# Sequence changes in a nanobody designed against probable 4-carboxymuconolactone decarboxylase

The target is a probable 4-carboxymuconolactone decarboxylase.

Target sequence: MEHINQFEKGLENRKKVLGASHVEKSWASADEFNRPMQKLVTEYCWGEIWGDDTLPFKTRSMLNLAMLTAMSQHHELAAHVKGALTNGVTKDEIRAVLMQASVYCGVPLALAAFRVASQAISAYEADAAKA

Starting nanobody, numbered sequentially rather than by an antibody scheme: QVKLEESGGGLVQAGGSLRLSCAASGRTDIIHFMGWFRQTPGKERELVAAIVVTLGTTHYADSVKGRFTISRDNAKSTVYLQMNSLKPEDTAVYYCAAKRFGGPYDYWGPGTQVTVSS

Predicted complex (target, then binder):
Amino acid sequence: MEHINQFEKGLENRKKVLGASHVEKSWASADEFNRPMQKLVTEYCWGEIWGDDTLPFKTRSMLNLAMLTAMSQHHELAAHVKGALTNGVTKDEIRAVLMQASVYCGVPLALAAFRVASQAISAYEADAAKA
Amino acid sequence: QVKLEESGGGLVQAGGSLRLSCAASGRTDIIHFMGWFRQTPGKERELVAAIVVTLGTTHYADSVKGRFTISRDNAKSTVYLQMNSLKPEDTAVYYCAAKRFGGPYDYWGPGTQVTVSS
């Protein structure tokens, strides 16, 4: 059922959304203990799930912002805020997602997510000045 | 593939103005940032101005702040550099460049000469 192209498709999707440097660093730091998880993330998450065009990448990014907020997964939230901007999610749309999360997941979780998102947006904007 | 083409360079007297344009074509969906670099003979290219394509956020080198303005055409993949109050020190080849988030500027136009005479 699964074919070898899912790894390559997933690697391309992951690099497109999260940035090639980020993905290359994740794989460069992989060891025998965590390499099976890196393979699963690349093939299944990014290849099969993100590669299913029922939902566009923009929509998937907004879903991830809400879920990562609810789980307080701040490292992944920062990466996916940047990925969301790459996928065309606007600052206003990011705000709306986090405001919705405040109602359904709780204000303290959303306040923390706003801090993380503000920092990620600033880092994304600053990257334009990096040669 | 991304193609970048500059236009609008030329000769201008000190204190004058020029407007450079950069048209992007091809796989423009992979471009997240665009910028203008300039280079004088014997020196490395320096970033003059940059813009975050989707957000409109701008950056400027200190030497051009208040004199140069980068902007984009909302409907097209075109970026402009309005250069006012030009000085002889602004004489250089100006390059349009583009990058993806997290990568280097690796898409470049052929460059356009700007010469500011005193």

All structures here are predicted, and each outcome comes from comparing computed interfaces, not from measurement.

## 1. Y105L

Tyr105, in the binder's CDR3, lies against target Lys130 and Ala131, hydrogen-bonds to the backbone of Ala128 and pairs its own backbone with that of Ala131. With leucine in its place, the variant ranks far lower than its parent, the starting design. No reliable binding pose emerges. Leucine has neither ring nor hydroxyl, so it probably cannot hold the end of the target chain as tyrosine does.

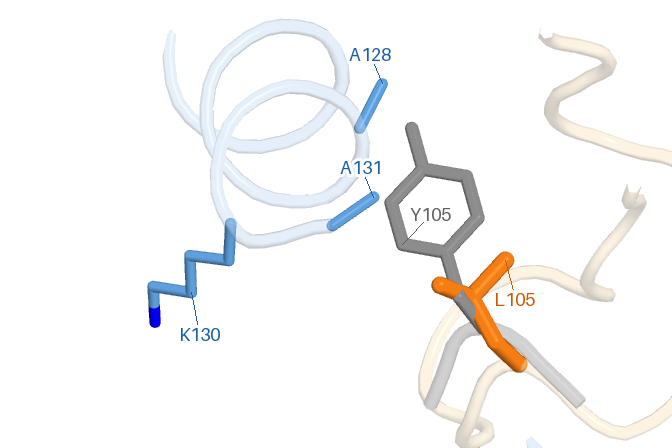
Y105L beside target Ala128, Lys130 and Ala131, with the old side chain in gray, the new one in orange and the target residues in blue. In every panel, a dashed line is a polar contact in that particular model; some don't hold up in repeat predictions, and the text doesn't count them.

## 2. L55N+K99Y

Leu55 in CDR2 rests on target Leu85, Lys91 and Glu125. Lys99 in CDR3 forms a salt bridge with target Asp127 and hydrogen-bonds to the backbones of Asp127 and Lys130. Replacing them with asparagine and tyrosine is predicted to diminish binding greatly. The binder can no longer be placed with confidence, and the cause could be the loss of nonpolar surface, of positive charge, or of both.

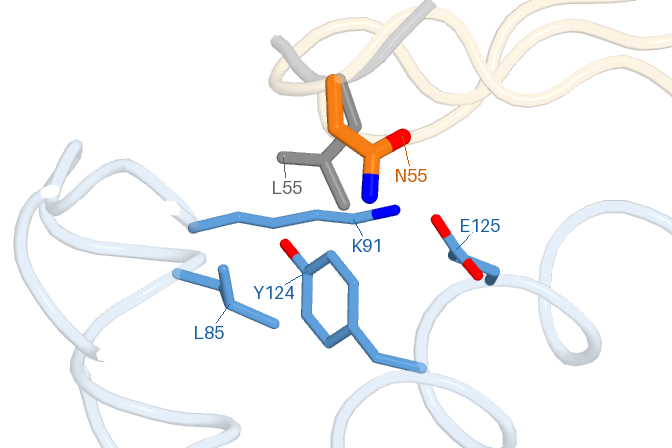
L55N laid onto the parent's pose, with target Leu85, Lys91, Tyr124 and Glu125.

## 3. F101L

Phe101 in CDR3, which contacts target Lys82, Tyr124 and Asp127, becomes leucine. The variant ranks about level with the parent and is not carried forward. Leu101 still meets Lys82 and Tyr124, and it exchanges Asp127 for target Gly19. An aromatic ring therefore seems unnecessary here.

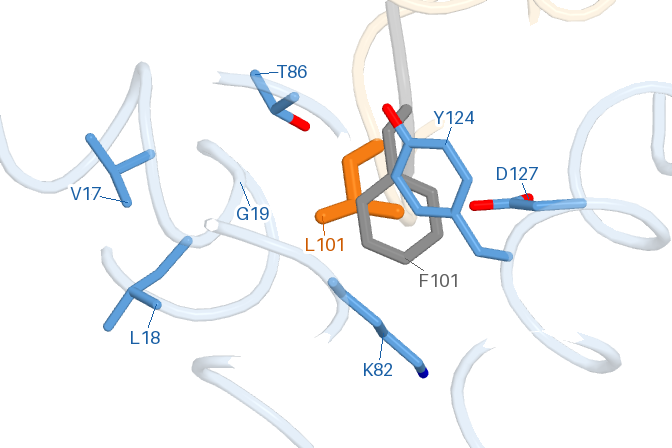
F101L among target residues including Gly19, Lys82, Tyr124 and Asp127.

## 4. F33M+K99R

Methionine replaces Phe33 of CDR1, which covers target Tyr124, Asp127 and Ala128, and arginine replaces Lys99, the binder's salt-bridge partner for Asp127. This variant is predicted to bind far more weakly. Its pose is too uncertain for contacts to be read. Since the changes conserve hydrophobicity and charge respectively, side-chain shape probably matters at one or both positions.

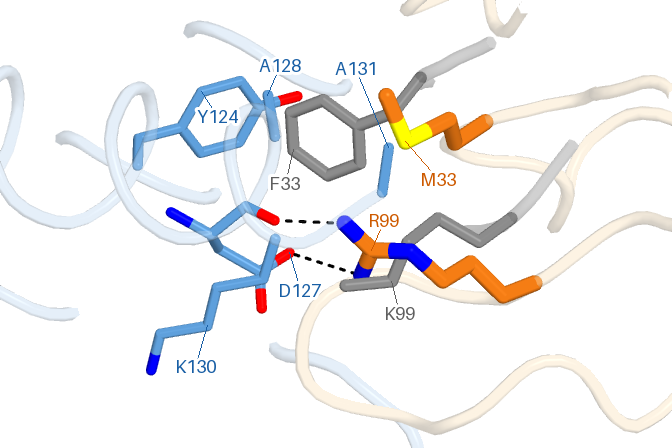
F33M+K99R with target Tyr124, Asp127, Ala128, Lys130 and Ala131.

## 5. H32N+G103E

His32 in CDR1 leans on target Thr86, whereas Gly103 in CDR3 makes no consistent contact. With asparagine and glutamate at these positions, the variant ranks higher and becomes the parent.

Asn32 only grazes target Thr86 and Tyr124, but Glu103 hydrogen-bonds to both the side chain and the backbone of target Ser21. This added polar attachment is a plausible source of the gain, although the two changes arrive together and neither can be credited alone.

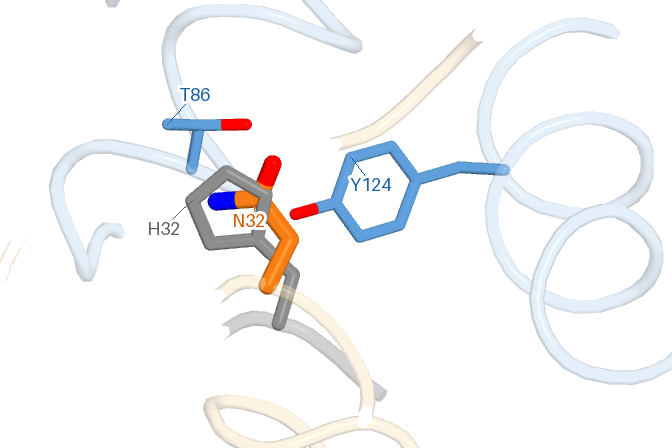
H32N next to target Thr86 and Tyr124.

## 6. V52P+G102F

In the new parent, Val52 of CDR2 sits against target Tyr124, and the backbone of Gly102 in CDR3 hydrogen-bonds to target Ser21 and Asp127. The variant with proline and phenylalanine ranks far worse, and no dependable complex is predicted. Either change could distort its loop: proline restricts the backbone and removes an amide hydrogen, while phenylalanine adds bulk where glycine allows a close approach.

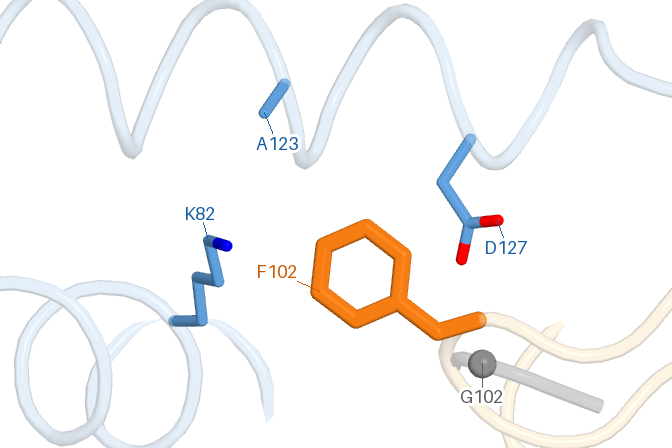
G102F with target Lys82, Ala123 and Asp127.

## 7. L55W

Tryptophan replaces the binder's Leu55, which touches target Leu85, Lys91 and Glu125. The change is predicted to diminish binding.

Trp55 keeps those partners, reaches target Tyr124 and adds a hydrogen bond to Glu125. Elsewhere, however, binder Val52 loses Tyr124, binder Thr54 loses its hydrogen bond to the Leu85 backbone, and binder Asp29 loses a salt bridge with target Lys16. The large indole seems to gain its contacts at the expense of the surrounding fit.

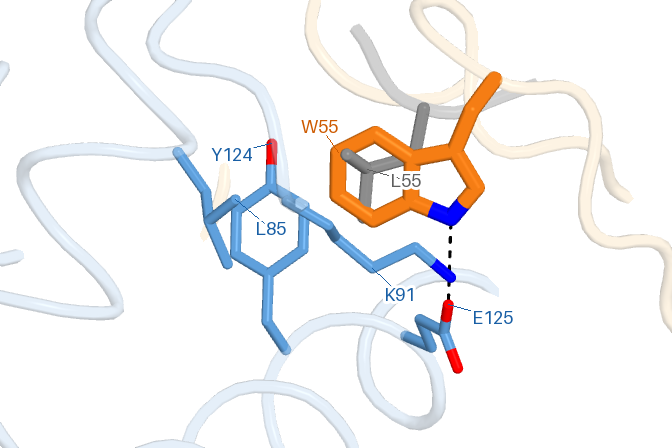
L55W beside target Leu85, Lys91, Tyr124 and Glu125.

## 8. V52L+F101L

Binder Val52 and Phe101 both contact target Tyr124, and Phe101 also meets Lys82 and Asp127. When both become leucine, the variant ranks much lower.

The binder shifts on the target. Both leucines touch Tyr124, and Leu101 also meets target Ala128. Binder Asn32 and Thr54 find new contacts at target Thr86, Val89 and Thr90, but binder Phe33 comes away from Tyr124 and Asp127. Because F101L alone is neutral in the starting design, suspicion falls on the longer side chain at position 52, or on the combination.

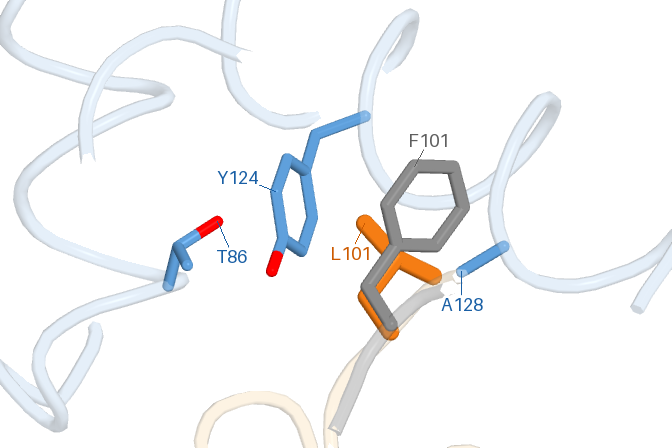
F101L with target Thr86, Tyr124 and Ala128, the parent laid onto the variant's pose.

## 9. N32H+P104S

Binder Asn32, in light contact with target Thr86 and Tyr124, reverts to histidine, and Pro104 of CDR3, which just brushes target Ala131, becomes serine. Predicted binding is essentially unchanged, and the parent is kept.

His32 again rests on Thr86, and Ser104 is as marginal as the proline. Binder Asp29 loses its salt bridge and Thr54 its hydrogen bond with no evident net cost, which suggests that neither interaction is essential.

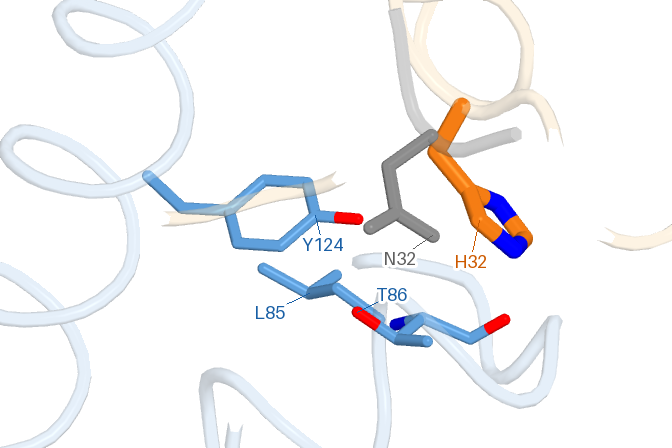
N32H near target Leu85, Thr86 and Tyr124.

## 10. F101S+E103N

In CDR3, Phe101 lies against target Lys82, Tyr124 and Asp127, while Glu103 hydrogen-bonds to target Ser21. A variant carrying serine and asparagine ranks about the same as the parent, which stays in place.

Ser101 trades the ring's packing for a hydrogen bond to Asp127, and Asn103 only skims target Ala20 and Ser21. The new bond may offset the losses, or the bonds from Glu103 may matter less than variant 5 suggests.

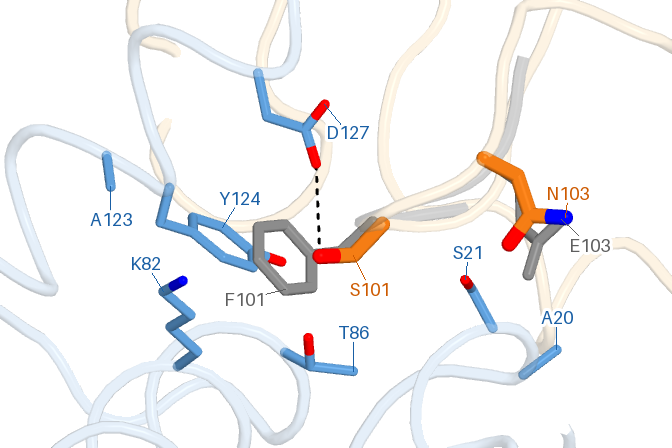
F101S+E103N with target residues including Ala20, Ser21, Lys82, Tyr124 and Asp127.

## 11. P104F

The binder's Pro104, which scarcely reaches target Ala131, becomes phenylalanine. The ranking hardly moves, and the change is not retained. Phe104 makes the same faint contact, although binder Phe37 now meets Ala131. As serine is also tolerated, position 104 appears to be peripheral.

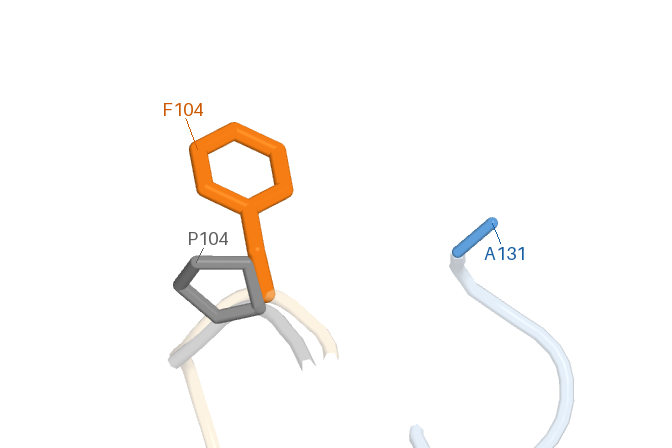
P104F beside target Ala131.

## 12. V52A+T57Y

In CDR2, Val52 contacts target Tyr124, and Thr57 lies against target Glu125 and hydrogen-bonds to it. With alanine and tyrosine there, the nanobody is predicted to bind much more weakly.

Ala52 has no lasting contact, and Tyr57 touches Tyr124 and Glu125 without the hydrogen bond. Binder Leu55 also loses target Lys91 and Glu125, and binder Thr54 its bond to Leu85. Shrinking one side chain while enlarging the other probably unseats much of CDR2.

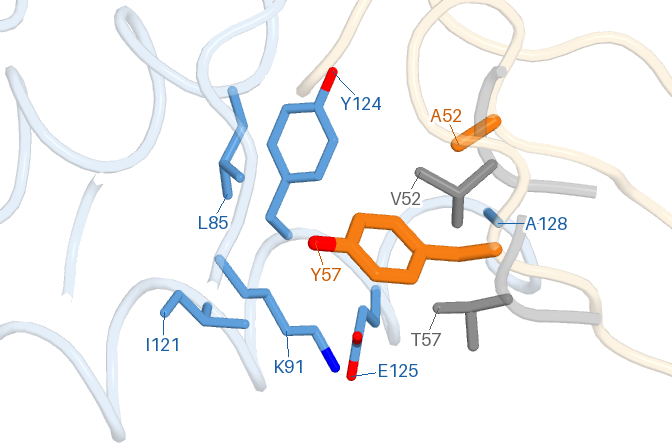
V52A+T57Y among target residues including Leu85, Lys91, Tyr124 and Glu125.

## 13. F33Y+Y105H

Binder Phe33, lying over target Tyr124, Asp127 and Ala128, gains a hydroxyl, and binder Tyr105, which holds Ala128, Lys130 and Ala131, becomes histidine. The pair ranks far worse than the parent and yields no trustworthy pose. Aromatic character alone is apparently insufficient: the added hydroxyl may crowd the target helix, or histidine may be too short to reach the Ala128 backbone.

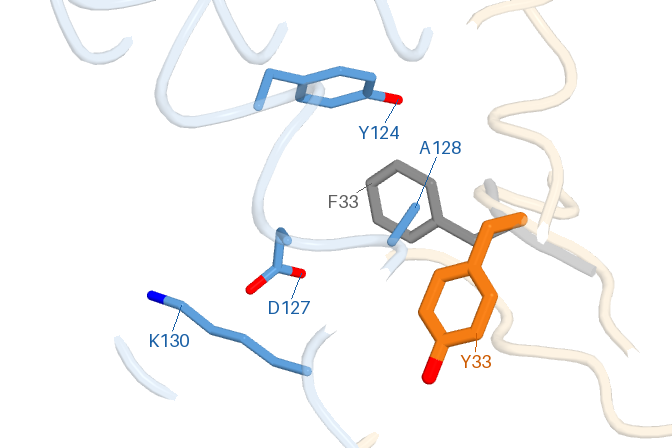
F33Y laid onto the parent's pose, with target Tyr124, Asp127, Ala128 and Lys130.

## 14. V52R

Arginine replaces the binder's Val52, which abuts target Tyr124. This single change is predicted to diminish binding sharply, leaving the binder's placement unresolved. A long, charged side chain probably cannot fit this snug nonpolar site. The variants with proline, leucine and alanine agree with a preference for valine's size and shape, though each includes a second change.

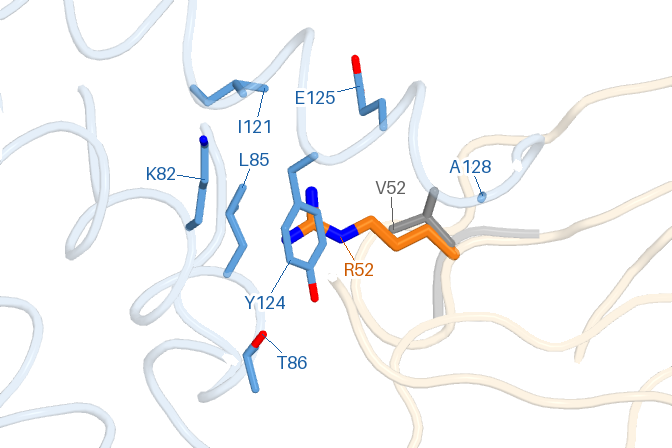
V52R laid onto the parent's pose, near target Leu85, Ile121, Tyr124 and Glu125.

## 15. K99N+F101W

Binder Lys99 pairs with target Asp127 and hydrogen-bonds to its backbone, while binder Phe101 touches Lys82, Tyr124 and Asp127. Changed to asparagine and tryptophan, they give a variant that ranks far lower and has no settled pose. Position 101 tolerates leucine and serine, so the missing lysine is the likelier cause, although tryptophan could also be too large.

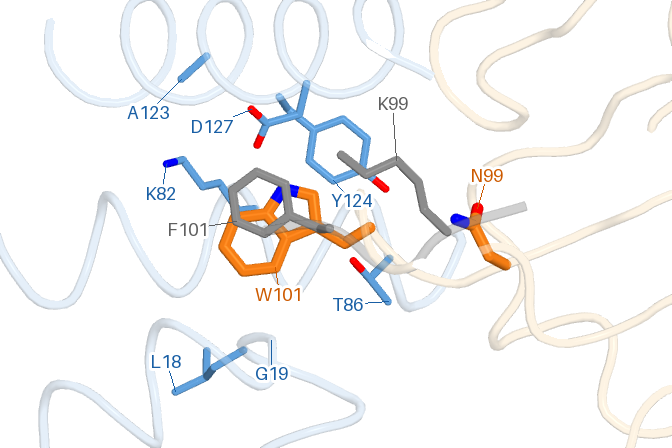
K99N+F101W with target residues including Lys82, Tyr124 and Asp127.

## 16. Y105Q

Glutamine replaces binder Tyr105, the partner of target Ala128, Lys130 and Ala131. The variant is predicted to bind far more weakly.

Gln105 keeps no stable contact, and the binder moves. Its Phe33 slides from target Tyr124 and Asp127 to Ala129, which framework Leu47 no longer touches, while its Ile30 and Asn32 settle on target Thr86 and Tyr124. Neither polar glutamine nor nonpolar leucine substitutes for tyrosine, which suggests that its combination of ring and hydroxyl helps fix the whole pose.

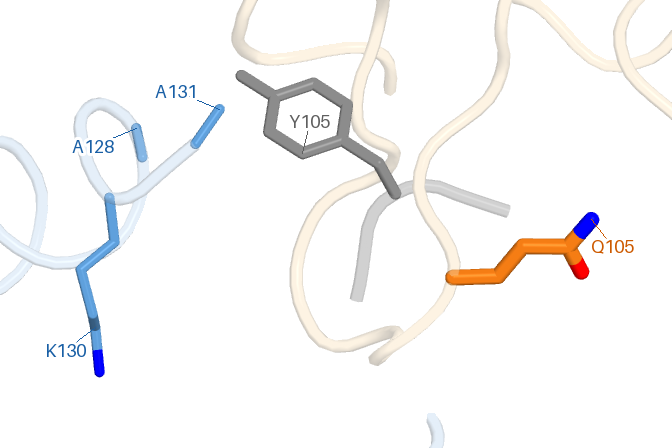
Y105Q with target Ala128, Lys130 and Ala131.

## 17. K99H+Y105L

Histidine replaces binder Lys99, which is salt-bridged to target Asp127, and leucine replaces binder Tyr105 at target Ala128, Lys130 and Ala131. The result ranks much worse, with no convincing arrangement of the two chains. Y105L alone is similarly damaging in the starting design, so little can be inferred about the histidine.

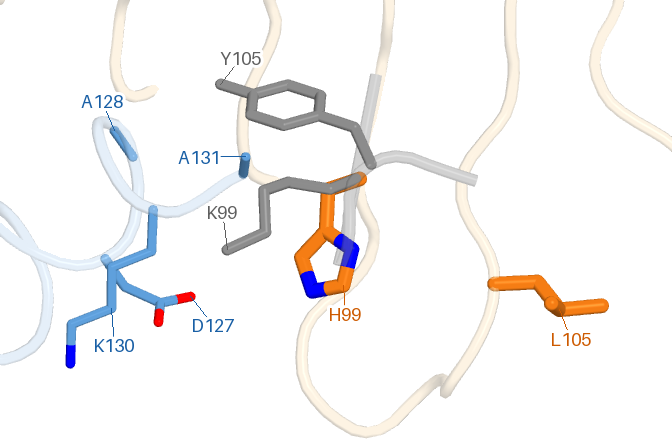
K99H+Y105L laid onto the parent's pose, with target Asp127, Ala128, Lys130 and Ala131.

## 18. T54V

Thr54 in CDR2 hydrogen-bonds to the backbone of target Leu85, and valine exchanges its hydroxyl for a methyl group. The change is predicted to boost binding and is carried forward.

Val54 nestles against target Leu85 and Gly88. Nonpolar packing plausibly serves better here than a hydrogen bond that must compete with water, and the similar shape should spare the loop. The gain comes even though binder Asp29 loses its salt bridge with target Lys16 and binder His59 its contact with target Ala129.

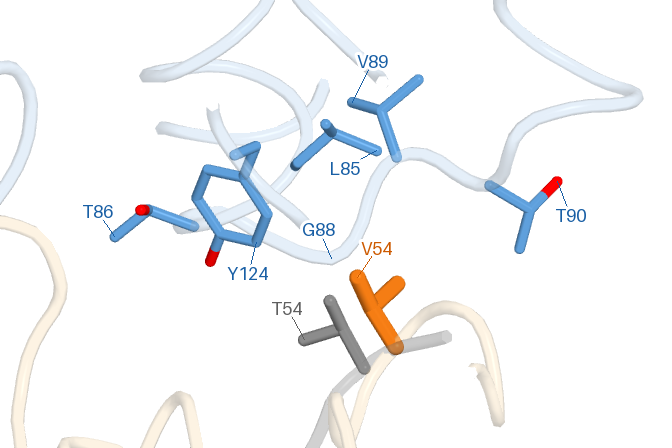
T54V among target residues including Leu85, Thr86, Gly88 and Val89.

## The final design and what the target favors

The best design is H32N+T54V+G103E, which is predicted to bind more tightly than the starting nanobody.

Final sequence: QVKLEESGGGLVQAGGSLRLSCAASGRTDIINFMGWFRQTPGKERELVAAIVVVLGTTHYADSVKGRFTISRDNAKSTVYLQMNSLKPEDTAVYYCAAKRFGEPYDYWGPGTQVTVSS

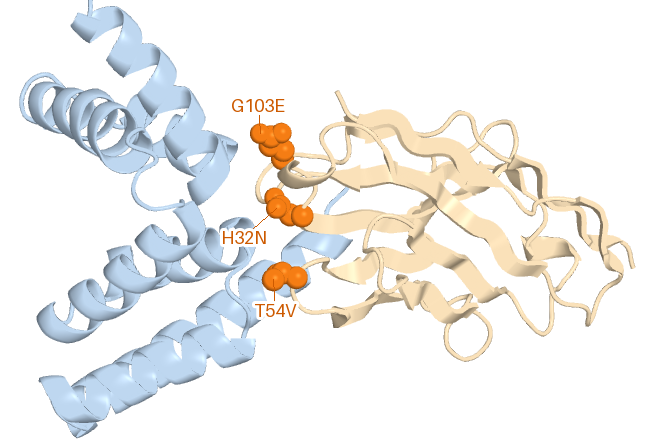
The whole final complex, with the target in pale blue, the binder in pale orange and the side chains of H32N+T54V+G103E as orange spheres.

The predictions favor a binder that grips the target's last helix and tail, from Tyr124 to Ala131. In CDR3, this calls for tyrosine at 105, to pack along the tail and bond to the Ala128 backbone, and probably for lysine at 99, to pair with Asp127. Binder Phe33 supplies a flat nonpolar face for the helix. The evidence for Lys99 and Phe33 is less direct, since each is changed only alongside another residue.

In CDR2, the preference is for modestly sized aliphatic side chains: Val52 against target Tyr124, Val54 against Leu85 and Gly88, and Leu55 against Leu85, Lys91 and Glu125. Binder Thr57 and His59 add hydrogen bonds to target Glu125, and binder Leu47 and Ala50, both untested, cover target Ala129 and Ala128.

Binder positions 32, 101, 103 and 104 appear more permissive. Although H32N+G103E improves the ranking, neither residue is among the final design's steady contacts, so that benefit remains partly unexplained. The predictions argue against replacing Tyr105 or Lys99, altering the size or charge of position 52, enlarging position 55 and, less certainly, adding bulk at Gly102. They also caution against judging a change by its own new contacts, which can come at the cost of the fit around it.